# Fitting a minibinder to a helix-turn-helix domain

A proline, lying just where a loop runs into a helix, is the landmark of this site on a Cro/C1-type helix-turn-helix domain protein. Nearby are a phenylalanine, several isoleucines and a group of charged side chains.

Target sequence: MKLSIYLSQLPRGGKSKFAQEIGISKSFLRQLELGIAKIPIQVAKKIESCTSGKVTKAELRPDVWD

Starting minibinder, 94 residues: SEKRRRIFLKDAIVISRHAIKLVKDDSEVKDMLVVAKEIKEALEPIGDKEALNLIQEVIDILEKYRGKKLPKKEKKEVIKKLKKVIKRVKKLAQ

Here is the predicted structure of the unmutated complex.
Amino acid sequence: MKLSIYLSQLPRGGKSKFAQEIGISKSFLRQLELGIAKIPIQVAKKIESCTSGKVTKAELRPDVWD
Amino acid sequence: SEKRRRIFLKDAIVISRHAIKLVKDDSEVKDMLVVAKEIKEALEPIGDKEALNLIQEVIDILEKYRGKKLPKKEKKEVIKKLKKVIKRVKKLAQ
């Protein structure tokens, strides 16, 4: 599942809670969602963990996990 | 492998540019730390002491300011060090 799709399914305030869980600001999460910033490897791992595998690190960084 | 080394070097450059943008935009220090620690992890397999020392100095400065605004003097210093990381990594990638 794409990160943007997962985030769109969250209830009101869910993006802010998700950003807190992965240890970044909501603004930084927005940059990652829009593809403006390359997703750091450790953030990709945290996203996979916090989404229970619905958004995989391989999907976020296919150049690292092929 | 050589392919993985090139990926790590390219990542270190891209991520360092992102870190500079975060500092210039006066982003939260926790975001700068996430990105700075990622740079360090990308450089660890490369083993270059100069680049690792530069990024560790950045991390040490940023850790002092968790939950605080990064002062203007420290912003300039962090940006200067990150630019040195980029320059060093570009040389390693040649």
């Amino acid at each position: 599942m794409k990160l943007s799709i997962y985030l769109s399914q969250l209830p009101r305030g869910g993006k802010s809670k998700f950003a807190q869980e992965i240890g970044i600001s909501k603004s930084f999460l927005r940059q990652l969602e829009l593809g403006i910033a390359k997703i750091p490897i450790q953030v990709a791992k945290k996203i996979e963990s916090c989404t229970s595998g619905k958004v995989t690190k391989a999907e976020l960084r296919p150049d690292v996990w092929d | 492998s050589e392919k993985r080394r090139r990926i790590f070097l390219k990542d270190a450059i891209v991520i360092s540019r992102h870190a500079i943008k975060l500092v210039k935009d006066d982003s939260e220090v926790k975001d700068m730390l996430v990105v700075a620690k990622e740079i360090k992890e990308a450089l660890e397999p490369i083993g270059d002491k100069e680049a690792l020392n530069l990024i560790q100095e950045v991390i040490d400065i940023l850790e002092k300011y968790r939950g605080k605004k990064l002062p203007k003097k420290e912003k300039k210093e962090v940006i200067k060090k990150l630019k040195k990381v980029i320059k060093r990594v570009k040389k390693l990638a040649q």

Structures and outcomes here are all computed: a prediction, not an assay, decides each verdict. Each round makes substitutions in the running best and is judged against it.

## The binder's first two helices and their connecting loop

Round 1 combines E28D in the binder's loop with E38N in helix 2. The starting design cannot be placed reliably on the target, so neither glutamate has assignable contacts. As far as predicted binding goes, the pair is detrimental. The variant's placement is uncertain too, leaving no structural explanation.

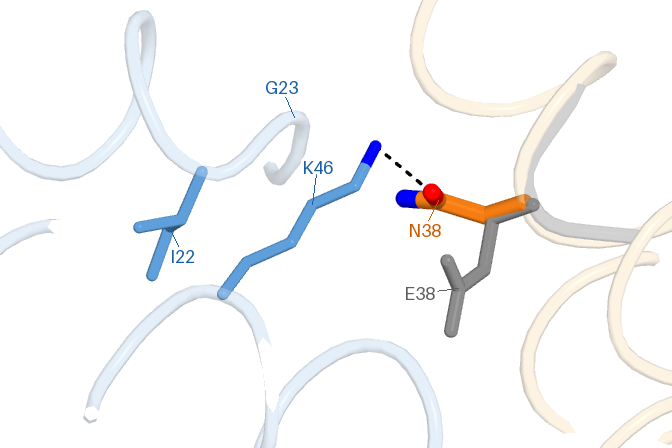
E38N near target Ile22, Gly23 and Lys46, with the old binder laid onto the new pose; in close-ups, old side chains are gray, new ones orange and target residues blue. Here and below, any dashes link polar atoms that lie close in one sampled model; the description keeps to bonds found in a majority of the models.

Round 2 makes D11V in helix 1, replacing an aspartate whose partners are likewise undefined. We'd expect this variant to bind more weakly than the running best. It has no dependable pose either, so we can only suspect that the carboxylate is useful.

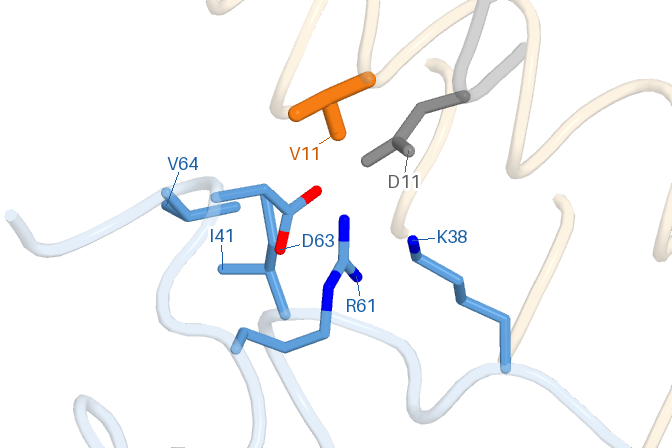
D11V with target Lys38, Ile41, Arg61, Asp63 and Val64.

Round 3 shortens the binder's Glu38, still without defined partners, through E38D. The variant shows about the same predicted binding, and the start remains the running best. There is now a credible pose, though: Asp38 rests against target Pro40, Ile41 and Gln42 and hydrogen-bonds to the backbone of the last two. A shorter side chain may fit here, but these contacts bring no clear gain.

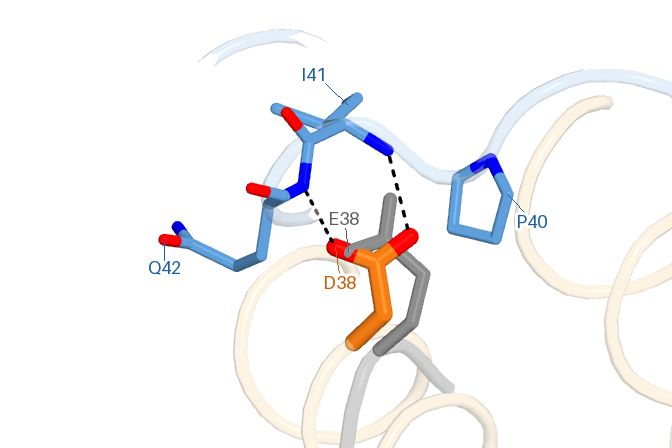
E38D with target Pro40, Ile41 and Gln42.

Round 4 pairs V34I with E38S, both in helix 2 of the unplaced starting design. The predicted consequence is greatly strengthened binding, and both are carried forward. Ile34 lies against target Ile24, Gln42 and Val43, while Ser38 meets target Pro40, Ile41 and Gln42 and bonds to the same stretch of backbone as Asp38 did. Extra hydrophobic bulk at one position and a small, uncharged residue a turn away plausibly let the helix settle, though their contributions can't be separated.

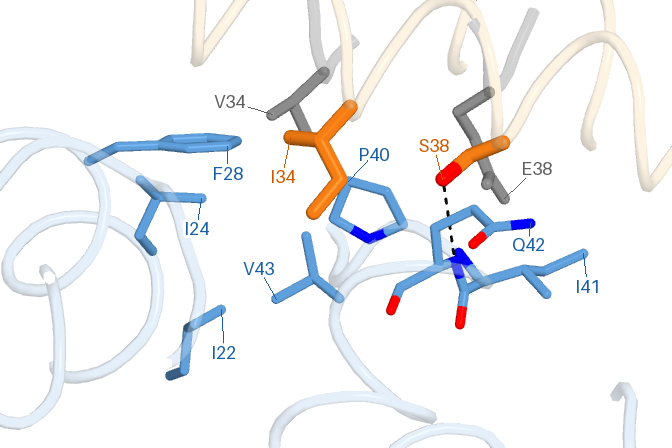
V34I and E38S with target residues including Ile24, Pro40, Ile41, Gln42 and Val43.

## Around the target's Lys38 and Phe28

Round 5 introduces D11H and V35Y. In the running best, binder Asp11 forms salt bridges with target Lys38 and Arg61, close to the like charge of Asp63, and binder Val35 touches target Phe28. For modelled binding, the pair is strongly detrimental. His11 contacts target Pro40 and Ile41 and hydrogen-bonds to Arg61, but both salt bridges are gone. Tyr35 keeps target Phe28 and adds Pro40 and a bond to the Lys38 backbone. Lost charge pairing is a likely cost, although the bulky tyrosine may contribute.

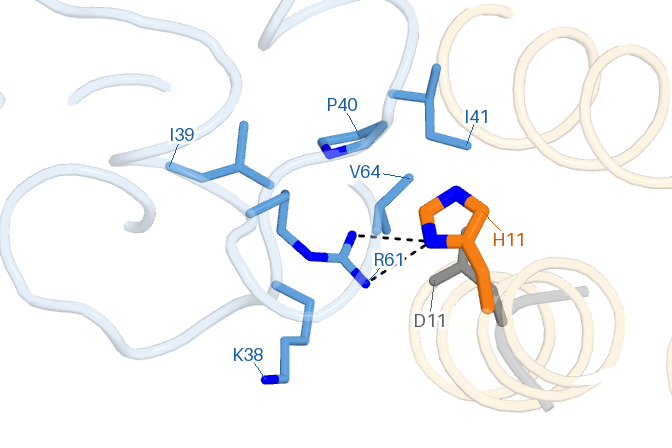
D11H with target residues including Lys38, Pro40, Ile41 and Arg61.

Round 6 makes H18T in helix 1, where the histidine leans on target Phe28. We'd expect binding to be much stronger than the running best's, and the substitution is kept. Thr18 still touches that ring, and binder Val14, Ile15 and Leu22 pick up target Lys38, Pro40 and Phe28, respectively. Helix 2 gives up some contact with target Ile41 and Gln42. The smaller residue probably allows a whole stretch of helix 1 to lie closer.

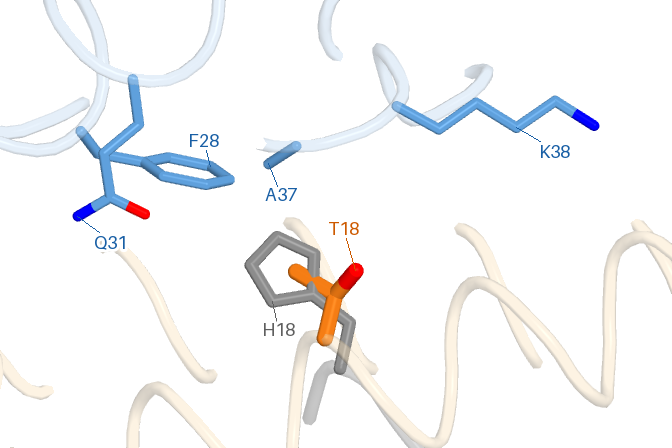
H18T with target Phe28, Gln31, Ala37 and Lys38.

## The edge at the target's Ser25

Round 7 tests E28N, at a binder loop glutamate that rests on target Ser25. The variant shows reduced binding in the prediction. Asn28 only grazes the serine, although binder Lys30 gains contact with target Gly23. Either the shorter reach or the missing charge could be responsible.

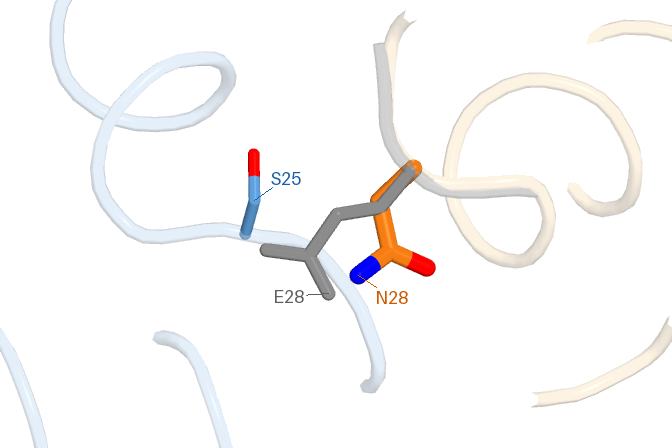
E28N with target Ser25.

Round 8 changes two helix 2 lysines, with K30S and K37S. Lys30 lies across target Ile24 and Ser25, whereas Lys37 just brushes Gln42. The computed consequence is greatly weakened binding. Ser30 barely reaches target Gly23, and Ser37 makes a backbone hydrogen bond to target Gln42. Binder Ile34 and Glu41 also lose their packing against target Gln42 and Ile41, respectively. Lysine's long hydrocarbon stem may be useful packing material, but neither substitution can be blamed alone.

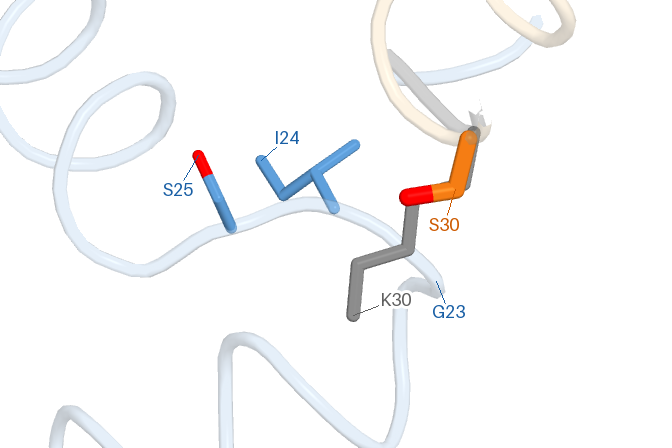
K30S with target Gly23, Ile24 and Ser25.

## The binder's helical faces

Round 9 makes V14A in helix 1, where the valine sits against target Lys38. As far as predicted binding goes, this is detrimental. Alanine hardly reaches the lysine, and binder Glu28 slips off target Ser25. Valine's methyl groups probably support the stem of the lysine that pairs with binder Asp11.

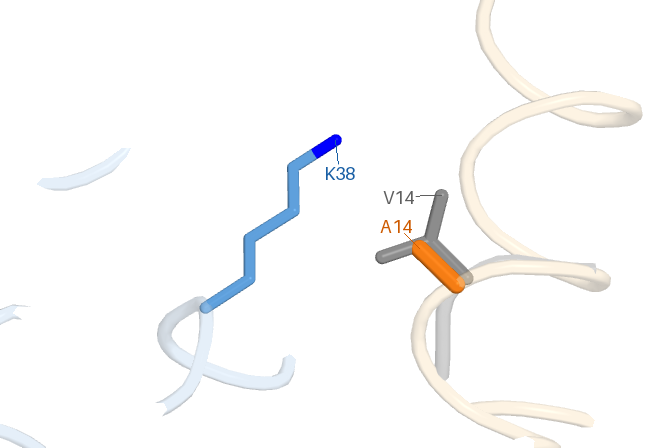
V14A with target Lys38.

Round 10 combines L22F and S38T. Binder Leu22 contacts target Phe28, while Ser38 touches target Pro40 and hydrogen-bonds to the Gln42 backbone. We'd expect much weaker binding than the running best's. The variant can no longer be placed with confidence. Both substitutions add bulk at existing contacts, so crowding at either is a reasonable guess.

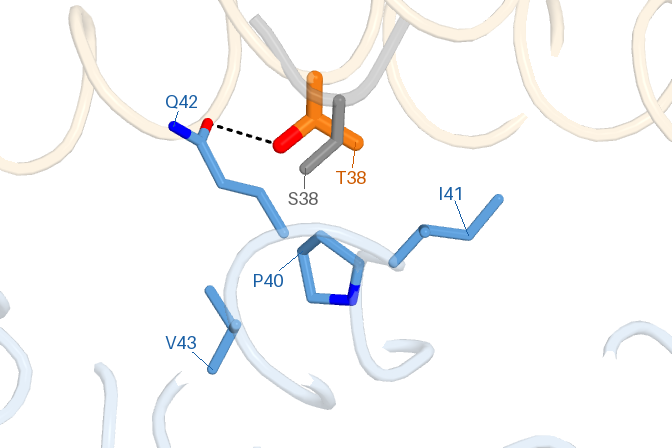
S38T with target Pro40, Ile41, Gln42 and Val43.

Round 11 makes D31T in helix 2. The aspartate hydrogen-bonds to the side chain and backbone of target Ser25 and lies against Ser25 and Phe28. The variant shows essentially unchanged predicted binding, so Asp31 stays. Threonine keeps the backbone bond and the Phe28 contact and adds target Ile24, while neighbouring contacts shuffle. New hydrophobic packing may offset the lost side-chain bond.

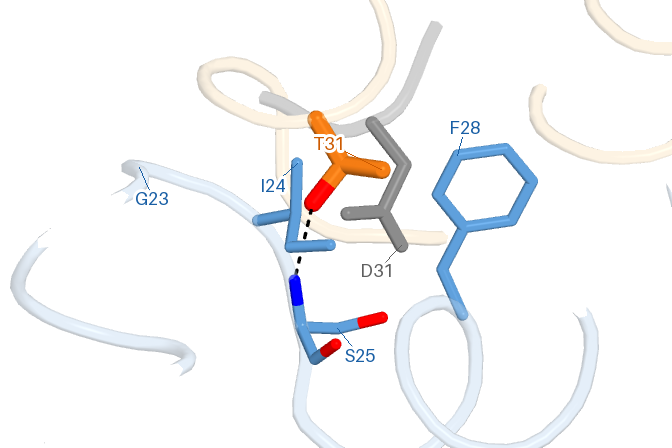
D31T with target Gly23, Ile24, Ser25 and Phe28.

## Along the target's helix from Ile41

Round 12 tests E41Q. This helix 2 glutamate touches target Ile41, hydrogen-bonds to Gln42 and forms a salt bridge with Lys45. The predicted consequence is weakened binding. Glutamine makes only glancing contact with all three. Since the side chains are nearly the same size, the charge is probably what matters.

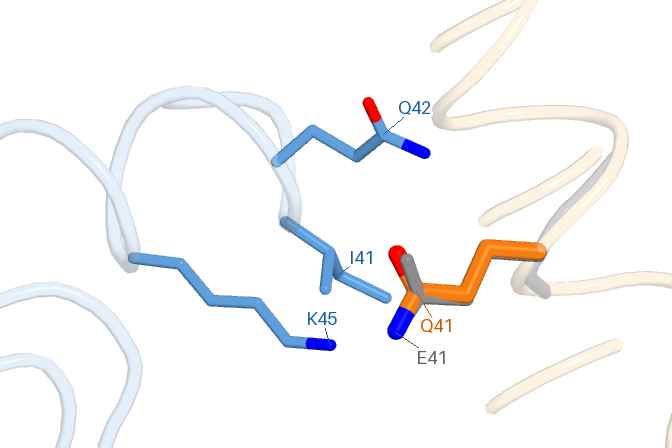
E41Q with target Ile41, Gln42 and Lys45.

Round 13 pairs K30V with I34Q. Binder Lys30 covers target Ile24 and Ser25, and binder Ile34 spans target Ile24, Gln42 and Val43. For modelled binding, the combination is strongly detrimental. Val30 meets target Gly23 and Ile24, while Gln34 retains only Ile24. A polar amide seems ill suited to this largely hydrophobic patch, though losing the lysine may also count.

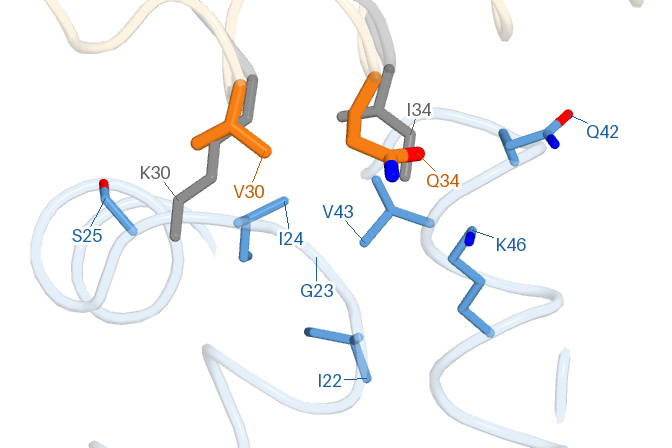
K30V and I34Q with target residues including Gly23, Ile24, Ser25, Gln42 and Val43.

Round 14 makes S38M, at the binder serine that adjoins target Pro40 and the Gln42 backbone. We'd expect binding to be far weaker than the running best's. No reliable pose emerges. Methionine cannot reproduce the hydroxyl's hydrogen bonding and is probably too long for a spot so near the target's main chain.

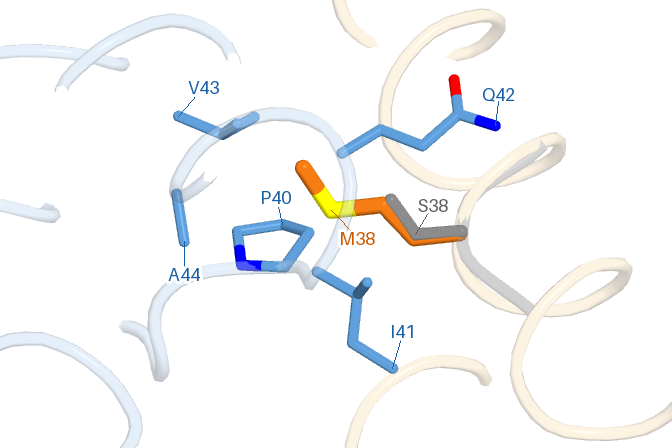
S38M, laid onto the earlier design's pose, with target Pro40 through Ala44.

## Helix 1 and the target's loops

Round 15 makes D11A, at the binder aspartate that pairs with target Lys38 and Arg61. The variant shows sharply reduced predicted binding, and its placement becomes uncertain. Together with the valine and histidine variants, this suggests that the salt bridges outweigh any repulsion from target Asp63.

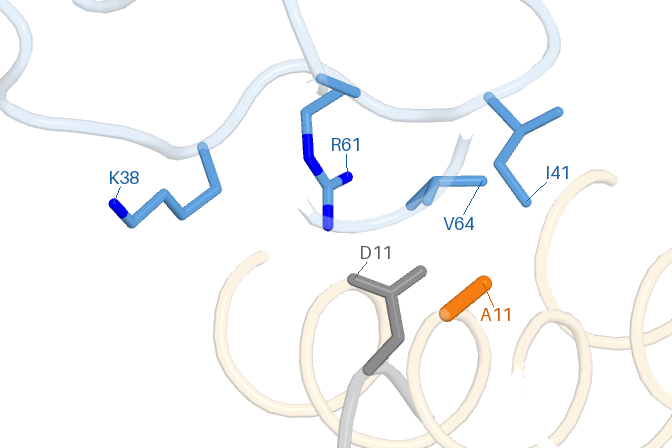
D11A with target Lys38, Ile41, Arg61 and Val64.

Round 16 tests I15F, where the binder's isoleucine contacts target Lys38 and Pro40. The predicted consequence is strengthened binding, and the variant becomes the running best. Phe15 keeps both partners and adds target Ile39, so the broad ring probably covers this loop better. Elsewhere, binder Lys3 gains a salt bridge to target Asp66. Target Gln42 now packs against binder Glu41 instead of Ile34 and loses its backbone bond to Ser38.

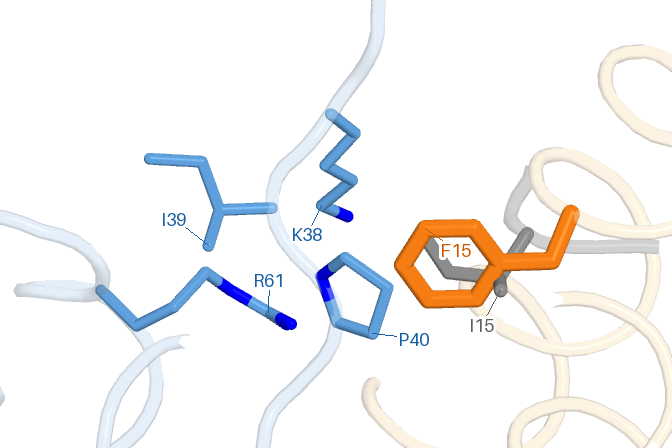
I15F with target Lys38, Ile39, Pro40 and Arg61.

Round 17 makes I7Y, at a binder isoleucine that skims target Arg61, Asp63 and Val64. As far as predicted binding goes, it is strongly detrimental. Tyr7 only brushes Asp63, and binder Lys3 loses its bridge to target Asp66. Binder Glu41 trades packing on target Gln42 for a bridge to Lys45, and Ser38 recovers its backbone bond. The ring may shift the helix, but these mixed changes don't explain so large a drop.

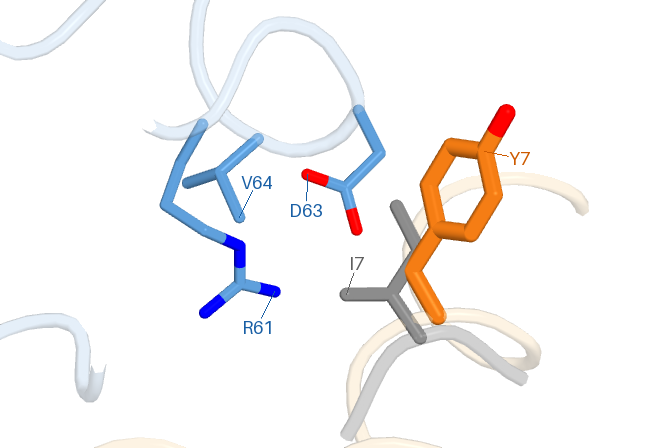
I7Y with target Arg61, Asp63 and Val64.

## The interface as a whole

The best design carries I15F, H18T, V34I and E38S. It has a confidently modelled interface and is predicted to bind far better than the start.

Final sequence: SEKRRRIFLKDAIVFSRTAIKLVKDDSEVKDMLIVAKSIKEALEPIGDKEALNLIQEVIDILEKYRGKKLPKKEKKEVIKKLKKVIKRVKKLAQ

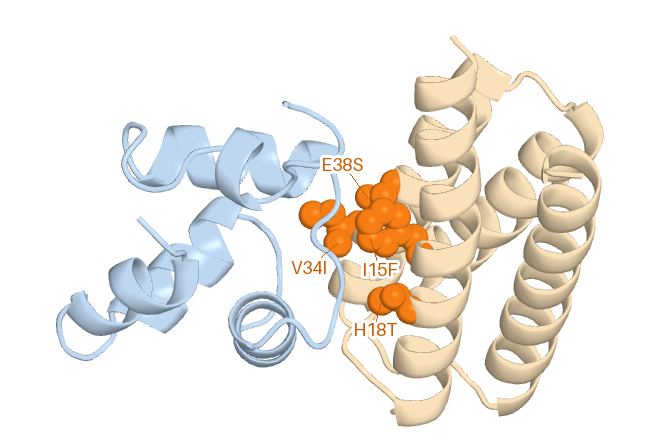
The final complex, with the target pale blue, the binder pale orange and side chains that differ from the start as orange spheres.

On binder helix 1, the predictions favor an aspartate at 11 to pair with target Lys38 and Arg61, backed by valine at 14 and phenylalanine at 15 against the target's Lys38–Pro40 loop. They prefer compact threonine to histidine at 18, with binder Leu22 reaching target Phe28.

On helix 2, they favor hydrophobic isoleucine at 34 against target Ile24 together with small serine at 38 beside target Pro40, and glutamate over glutamine at 41. Position 31 accepts aspartate or threonine, both bonding to the backbone of target Ser25. The binder's long Glu28 and Lys30 line that edge, although Lys30 is only tested alongside other changes.

The predictions argue against removing the acids at binder positions 11, 28 and 41, trimming Val14, or putting a long side chain at 38 or a tyrosine at 7. Overall, they favor paired charges and snug hydrophobic packing, with small residues where the helices appear to pass closest to the target.